# Side-chain swaps in an antibody against DsrH

The target is the sulfur relay protein DsrH from Shewanella.

Target sequence: MILHLIQQSPNQDRALACCLPFVQNHDTIMLLGDSINALLLAEWQNRLQPLNVRMLTVDVQARGLTQRLSHCTQISYQEFVSLSLNHSKVISW

Starting antibody Fv, numbered sequentially along each chain: VH: QVQLQQSGPRLVRPSQTLSLTCAISGDSISNSSNFWSWIRQSPSRGLEWLGRTLYRQRWLNDYAVSVKSRITVNPDTSRNQFTLQLNSVTPEDTALYYCARDGIPSTVDTDADFYWGQGTLVTVSS VL: QSALTQPASVSGSPGQSITISCTGTSSDDDRIQITSWYQQHPDKAPKVLLYEVSRRPSGVSSRFSGSKSGNTASLTISGLQAEDQADYHCSSFAIRRGEVFGGGTKLTVL

Computed backbone of the complex, before any changes:
């Protein structure tokens, strides 16, 4: 199980696009910072919908996206720490 | 009200193992919403997080890279306490050691002093 | 050195506002800018002032506020009082290193 960290939105770099082909079953994509803006784009909503995607509540709140991303799985800092410890490898893209 | 009470020797010789205990009252060590941490403080390095244990369906540990090869943090559910074991100590391990619940708190409680132990000054010398 | 940079000292007069900065490096340690702030009086354990950048525990005065801009978090203390004289520490989570602390800032109230 690999935890994939993405910190930039698709219009800032290609990290998320390069990451997707390597995502396997039981892997998790963790969207950090500006990368959560990917979910404002229909293309990326569709590509990410079948995957295990997580984001931080504080990142959503800081960008004023609480209502727009209310259907996404948002986690606390403590949950993120637990998630990182439960994956065998962490890759930052 | 949660209290953390520290115990353990205050003098340890170089190359030996530093062992400290943190007893918890007012909360359960198995409470899955909490981290149980060890932090130390010295004039030369300031505050330094050493590691933590947490319960999420199973016990998990998270250790600072600087001490990862020498440290163990063990929960003891029967005594509601957790321990620090730091092997092969040198004089550079001399510090004021704290245990803490949620060393980085997510709680809304009013008094963070109840979430840190009283501190134990451990001296490592011959 | 510390992974988070704080000024060594700051000072202010009663009633003024002051700001303490906490700047992370842009290193590749997967640093996550979720900052906490601690107040420490002499011979006492640190006390949490802020967590998750700007959230205050109940019982912490609204004179303490936090913000983040880029790689820098800031603690602002408004309406300085004599009891605010203390050391102030920031911390942040780094995915592969755990928690990291700044070097601390000594606040003097003149």

All structures and effects on binding described here are computed, not measured.

## Heavy R56Q and G103N

What happens when heavy Arg56 in CDR-H2 and heavy Gly103 in CDR-H3 both become neutral amides? The result is a predicted gain.

Heavy Gln56 rests against target Ser82 as the arginine did, so that contact appears not to need a charge. Heavy Asn103 grazes target Gln78, where glycine had no steady contact. Its neighbors also engage that glutamine, heavy Asp102 through a backbone hydrogen bond and heavy Ile104 through packing, which may explain the gain. This design becomes the template, the basis for further swaps.

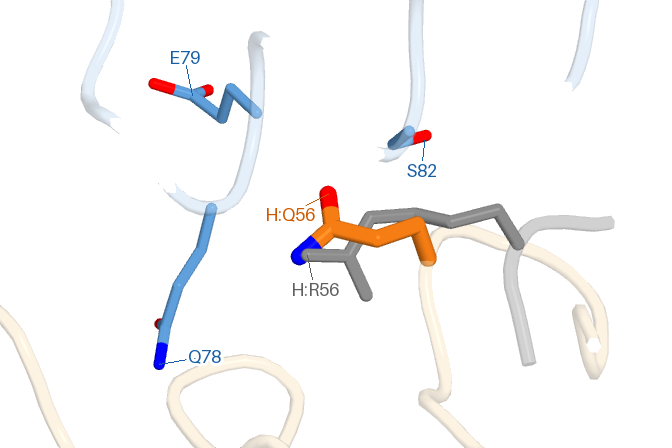
Heavy R56Q near target Gln78, Glu79 and Ser82, with the old side chain gray, the new one orange and target residues blue. These views use one predicted model apiece and draw its polar contacts as dashes; the text counts only contacts that most of the models share.

## Heavy S33N and N103D

How does asparagine at heavy 33 in CDR-H1 fare alongside aspartate at heavy 103? Predicted binding hardly changes.

Heavy Asn33 turns serine's faint touch on target Gln78 into a backbone hydrogen bond, and heavy Leu54 reaches target Ser82. Heavy Asp103, however, loses contact with the target. The effects may offset each other, and the template stays.

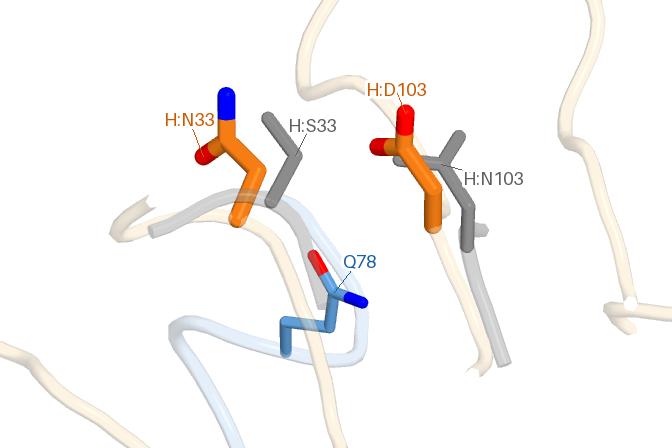
Heavy S33N and N103D beside target Gln78.

## Heavy D102G and light R31A

What if two charged residues, in CDR-H3 and CDR-L1, become small and neutral? A predicted loss follows.

In the template, heavy Asp102 has a backbone hydrogen bond with target Gln78, and light Arg31 brushes target Gln7. Glycine might loosen the heavy loop, but this design cannot be placed reliably on the target, so the cause is uncertain. Neither swap is kept.

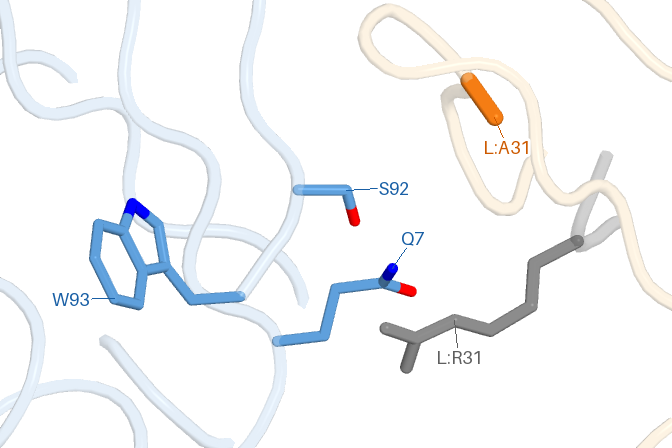
Light R31A laid onto the template's pose, near target Gln7, Ser92 and Trp93.

## Heavy I104H and T107H

Do two histidines in CDR-H3 make a difference? The prediction stays about level, and the template is unchanged.

Heavy His104 keeps isoleucine's contact with target Tyr77 and meets target Gln78 through a backbone hydrogen bond instead of packing. Heavy 107 has no steady partner either way. Heavy Asp102 loses its bond to target Gln78 and light Glu52 leaves target Val58, with little apparent net cost.

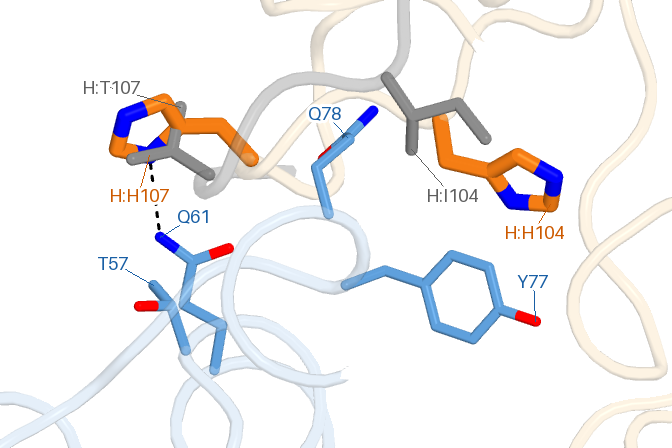
Heavy I104H and T107H with target Thr57, Gln61, Tyr77 and Gln78.

## Heavy F35I and S106T

What comes of trading a CDR-H1 ring for isoleucine while adding a methyl group in CDR-H3? There is no clear predicted gain or loss.

Heavy Phe35 lies against target Gln78 and Val81, whereas isoleucine meets target Tyr77 and Gln78, leaving the valine to heavy Leu54. Heavy Thr106 firms up a marginal contact with target Ser76. Perhaps balancing this, heavy Asp102 and Ile104 lose contacts with target Gln78, as does light Phe93 with target Tyr77. The template stands.

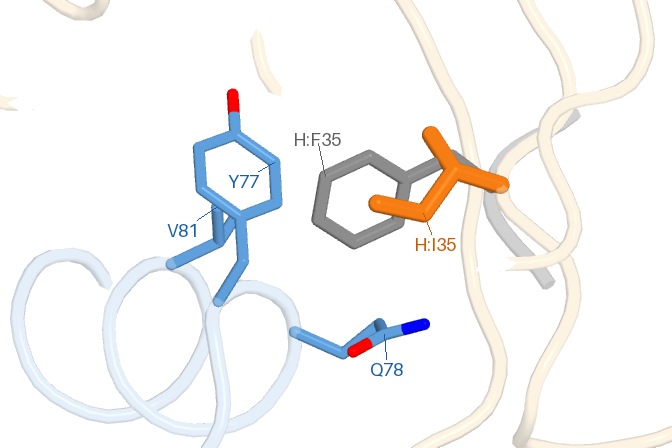
Heavy F35I with target Tyr77, Gln78 and Val81.

## Heavy F35I and light F93A

And if the same heavy swap is paired with alanine at light 93 in CDR-L3? This combination gives a predicted gain and becomes the template.

Heavy Ile35 again meets target Tyr77 and Gln78. Light Phe93 covered target Tyr77, Phe80 and Val81, of which alanine keeps only the tyrosine. The antibody shifts, bringing heavy Leu54 onto target Gln78 and Val81 and heavy Gln56 onto target Gln78, while heavy Asp102, heavy Ile104 and light Glu52 each give up a contact. Removing both rings may let CDR-H2 settle against the target helix, though the alanine is not tested alone.

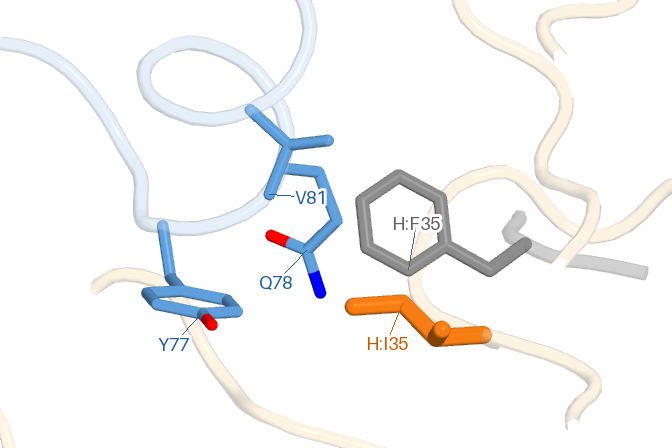
Heavy F35I in this pairing, beside target Tyr77, Gln78 and Val81.

## Light I32Y and I34A

What happens when one CDR-L1 isoleucine grows and another shrinks? The pair yields a predicted gain, and both swaps join the template.

Light 32 exchanges a glancing contact with target Gln7 for one with target Phe80. Light Ala34 gives up isoleucine's packing against target Tyr77 and Phe80, while light Arg96 gains contact with target Leu85. Less bulk may help CDR-L3 seat itself, but the contacts do not clearly explain the gain.

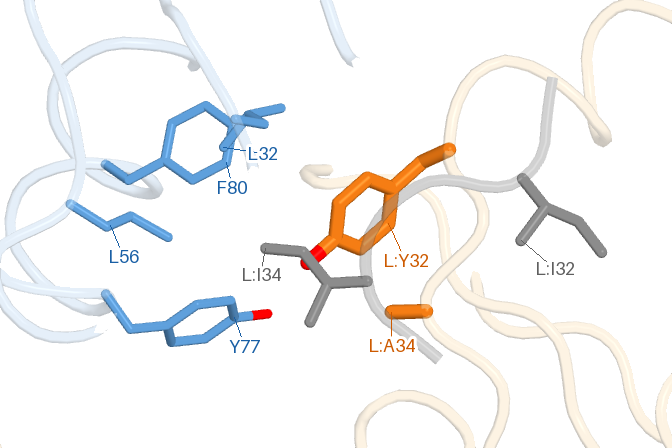
Light I32Y and I34A with target Leu32, Leu56, Tyr77 and Phe80.

## Light R55K and I95L

How do two conservative swaps, in CDR-L2 and CDR-L3, play out? They bring a large predicted loss and are dropped.

Light Lys55 loses arginine's slight touch on target Val58. Light Ile95 fits against target Tyr77, Phe80, Val81 and Ser84, whereas leucine abandons the tyrosine and valine and reaches target Leu5. Light Arg96 also loses its hydrogen bond to the target Ser84 backbone. New contacts elsewhere do not compensate, suggesting that shape matters here as well as hydrophobicity.

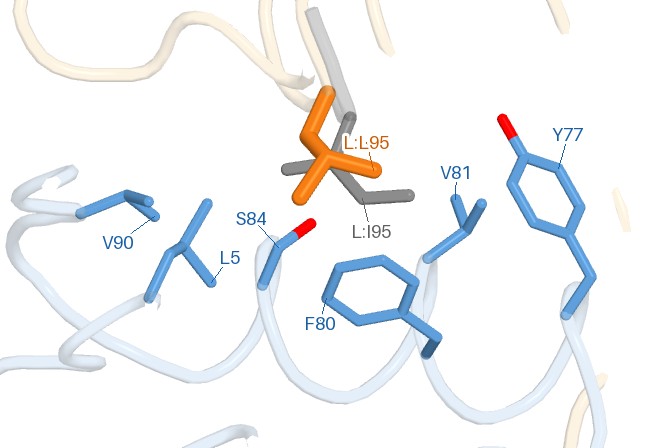
Light I95L among target Leu5, Tyr77, Phe80, Val81 and Ser84.

## Light R31L and R96G

What if two light-chain arginines become leucine and glycine? The predicted loss is large, so both arginines stay.

Light Leu31 retains the backbone hydrogen bond with target Gln7 but not the packing against target Ser92. Light Arg96 bonds to the backbone of target Ser84, His87 and Ser88 and lies along target Ser84, Leu85 and Val90. Glycine merely skims the valine. Arginine can donate hydrogen bonds to several carbonyls at once, and losing that network is probably the greater cost.

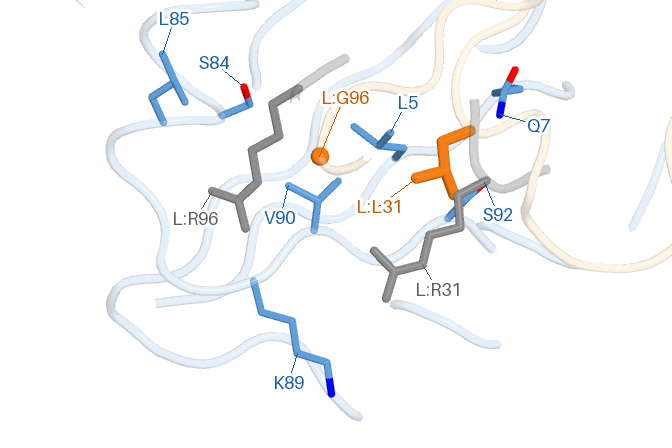
Light R31L and R96G with target Gln7, Ser84, Leu85, Val90 and Ser92.

## Heavy I35V and L54N

How does a shorter side chain at heavy 35 combine with a polar one at heavy 54? The design suffers a large predicted loss and is set aside.

Heavy Ile35 and Leu54 together cover target Tyr77, Gln78 and Val81, but neither replacement holds a steady contact. The antibody shifts, and new hydrogen bonds from heavy Arg52 and Asp62 seem a poor substitute for nonpolar packing.

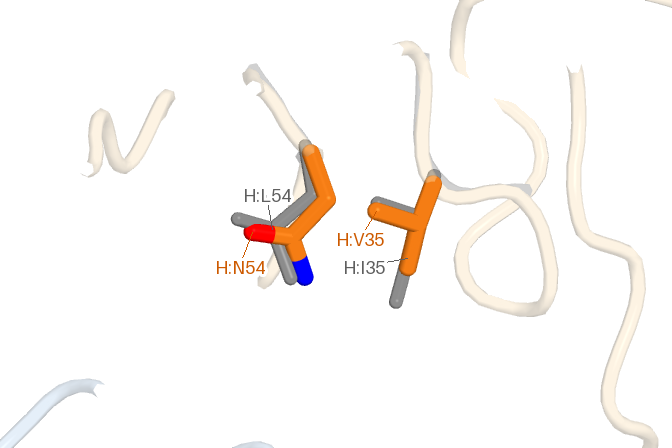
Heavy I35V and L54N, with the template laid onto the new pose.

## Heavy L54Y and light I95M

What about tyrosine at heavy 54 with methionine at light 95? A large predicted loss leaves the template as it is.

Heavy Leu54 and light Ile95 both touch target Val81 and other parts of its helix. A bulky ring or a longer, flexible chain may fit poorly there, but no dependable pose emerges to show this.

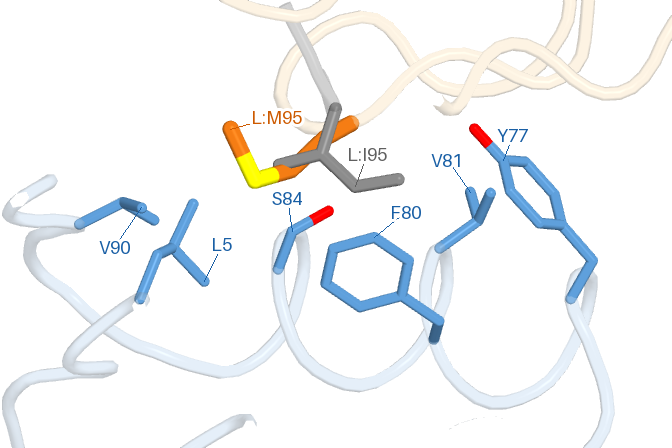
Light I95M with target Tyr77, Phe80, Val81 and Ser84.

## Light I95V and R96M

How does CDR-L3 respond to valine and methionine side by side? It shows a large predicted loss, and neither swap carries forward.

Light Val95 keeps target Phe80 and Ser84 but misses target Tyr77 and Val81. Light Met96 retains only target Val90, and its side chain cannot donate arginine's hydrogen bonds. Both deficits plausibly contribute.

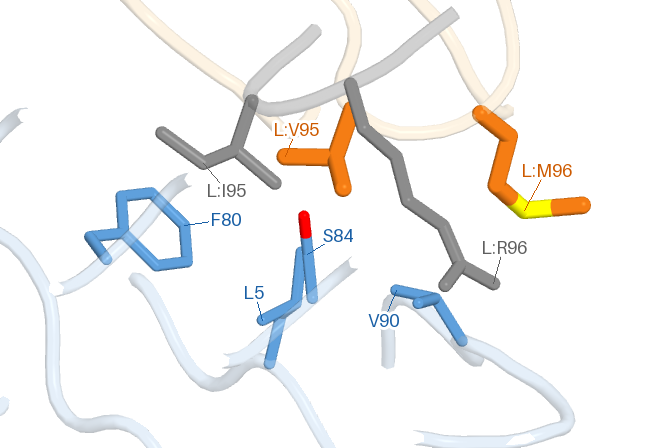
Light I95V and R96M near target Leu5, Phe80, Ser84 and Val90, with the template laid onto the new pose.

## Heavy S106G and T107A

Does removing two hydroxyl side chains from CDR-H3 matter? It causes a large predicted loss, so the template keeps both.

Heavy Ser106 lightly touches target Thr57, Val58, Gln61 and Ser76, while glycine brushes only the valine. Heavy Ala107 loses threonine's packing against target Gln61, and heavy Val108 loses its contact with target Val58 and its backbone bond with target Gln61. Although heavy Ile104 and Pro105 gain packing, the original residues seem to hold the loop against this second helix.

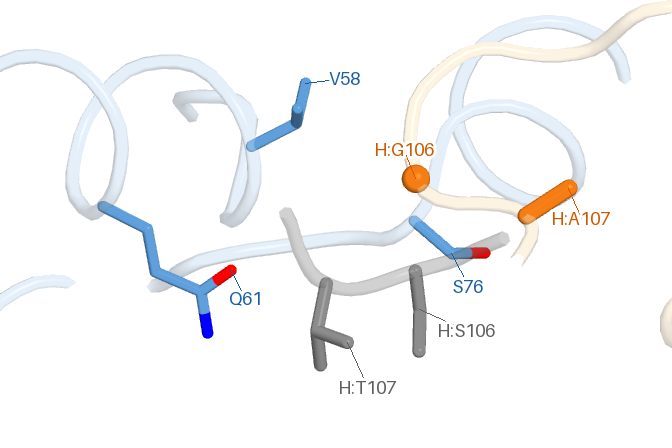
Heavy S106G and T107A with target Val58, Gln61 and Ser76.

## Heavy R52P and L54I

What do proline and isoleucine do in CDR-H2? The outcome is a large predicted loss, and the swaps are discarded.

Heavy Ile54 preserves leucine's contacts with target Gln78 and Val81, but heavy Pro52 scarcely reaches the valine that arginine leaned on. The pose shifts, and heavy Gln56, Asp62 and Thr107 lose contacts. Proline's constrained backbone is a plausible, unproven cause.

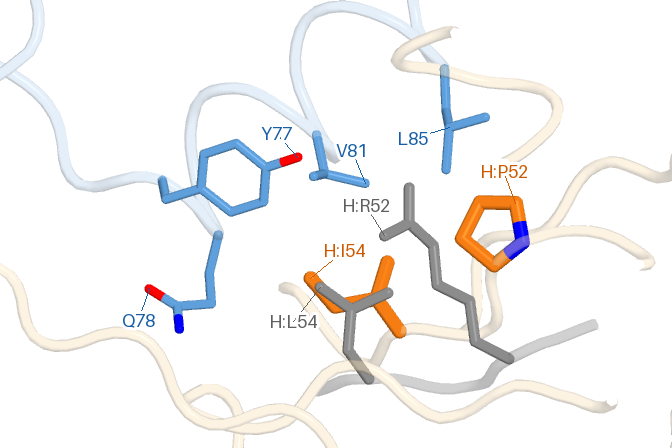
Heavy R52P and L54I with target Tyr77, Gln78, Val81 and Leu85.

## Heavy Q56K and T107S

What follows from adding a charge at heavy 56 and removing a methyl group at heavy 107? The predicted loss is large, and the template holds.

The antibody adopts a different pose. Heavy 56 moves from target Gln78 and Ser82 to target Ile91 and Trp93, and heavy 107 leaves target Gln61 for a backbone hydrogen bond with target Arg14. Charge alone is a doubtful explanation, since the starting design accommodates heavy Arg56 at the original site.

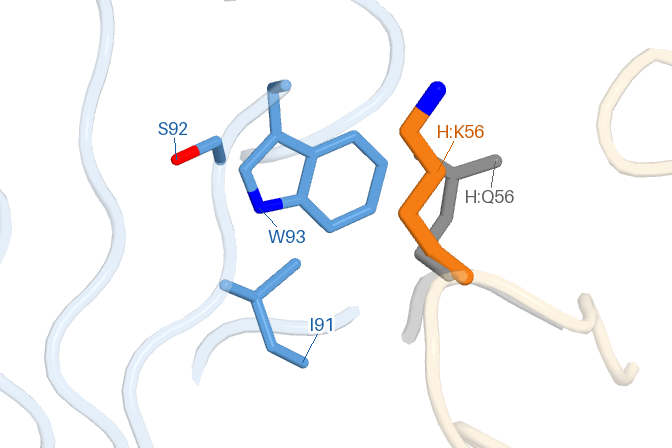
Heavy Q56K near target Ile91, Ser92 and Trp93, with the template laid onto the new pose.

## Heavy L60T and light R96T

How does threonine serve at both heavy 60 in CDR-H2 and light 96? It produces a large predicted loss and is not adopted.

Heavy Leu60 covers target Ser82 and Leu85, and light Arg96 bonds to the target backbone nearby. Threonine is probably too short for either role, though the design has no trustworthy pose to inspect.

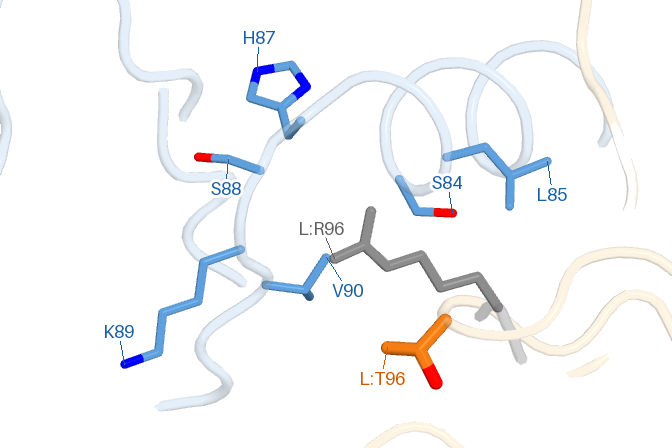
Light R96T with target Ser84, Leu85, His87, Ser88 and Val90.

## What the predictions favor

The best design combines heavy F35I, R56Q and G103N with light I32Y, I34A and F93A, for a large predicted gain over the start and a confidently modelled interface.

Final sequence: VH: QVQLQQSGPRLVRPSQTLSLTCAISGDSISNSSNIWSWIRQSPSRGLEWLGRTLYQQRWLNDYAVSVKSRITVNPDTSRNQFTLQLNSVTPEDTALYYCARDNIPSTVDTDADFYWGQGTLVTVSS VL: QSALTQPASVSGSPGQSITISCTGTSSDDDRYQATSWYQQHPDKAPKVLLYEVSRRPSGVSSRFSGSKSGNTASLTISGLQAEDQADYHCSSAAIRRGEVFGGGTKLTVL

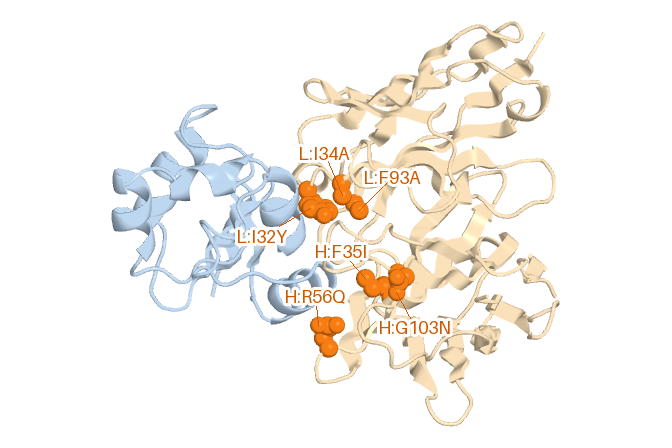
The final complex, with the target pale blue, the antibody pale orange and side chains that differ from the start as orange spheres.

The predictions favor closely fitted aliphatic side chains along the target helix from Tyr77 to Leu85: isoleucine at heavy 35 and light 95, and leucine at heavy 54 and 60. Around them, they favor light Arg96 bonding to the backbone at the helix end, heavy Arg58 bonding to target Asn86, and neutral heavy Gln56 beside target Gln78 and Ser82. Heavy Ser33 and Ile104 add backbone bonds with target Gln78, while heavy Ser106, Thr107 and Val108 face target Val58 and Gln61.

Small residues at light 34 and 93 belong to the favored combinations. The predictions disfavor designs that reshape light Ile95, replace light Arg96, disturb the packing around heavy 52 and 54, or trim heavy 106 and 107. Because the swaps come in pairs, each single-position preference remains an inference.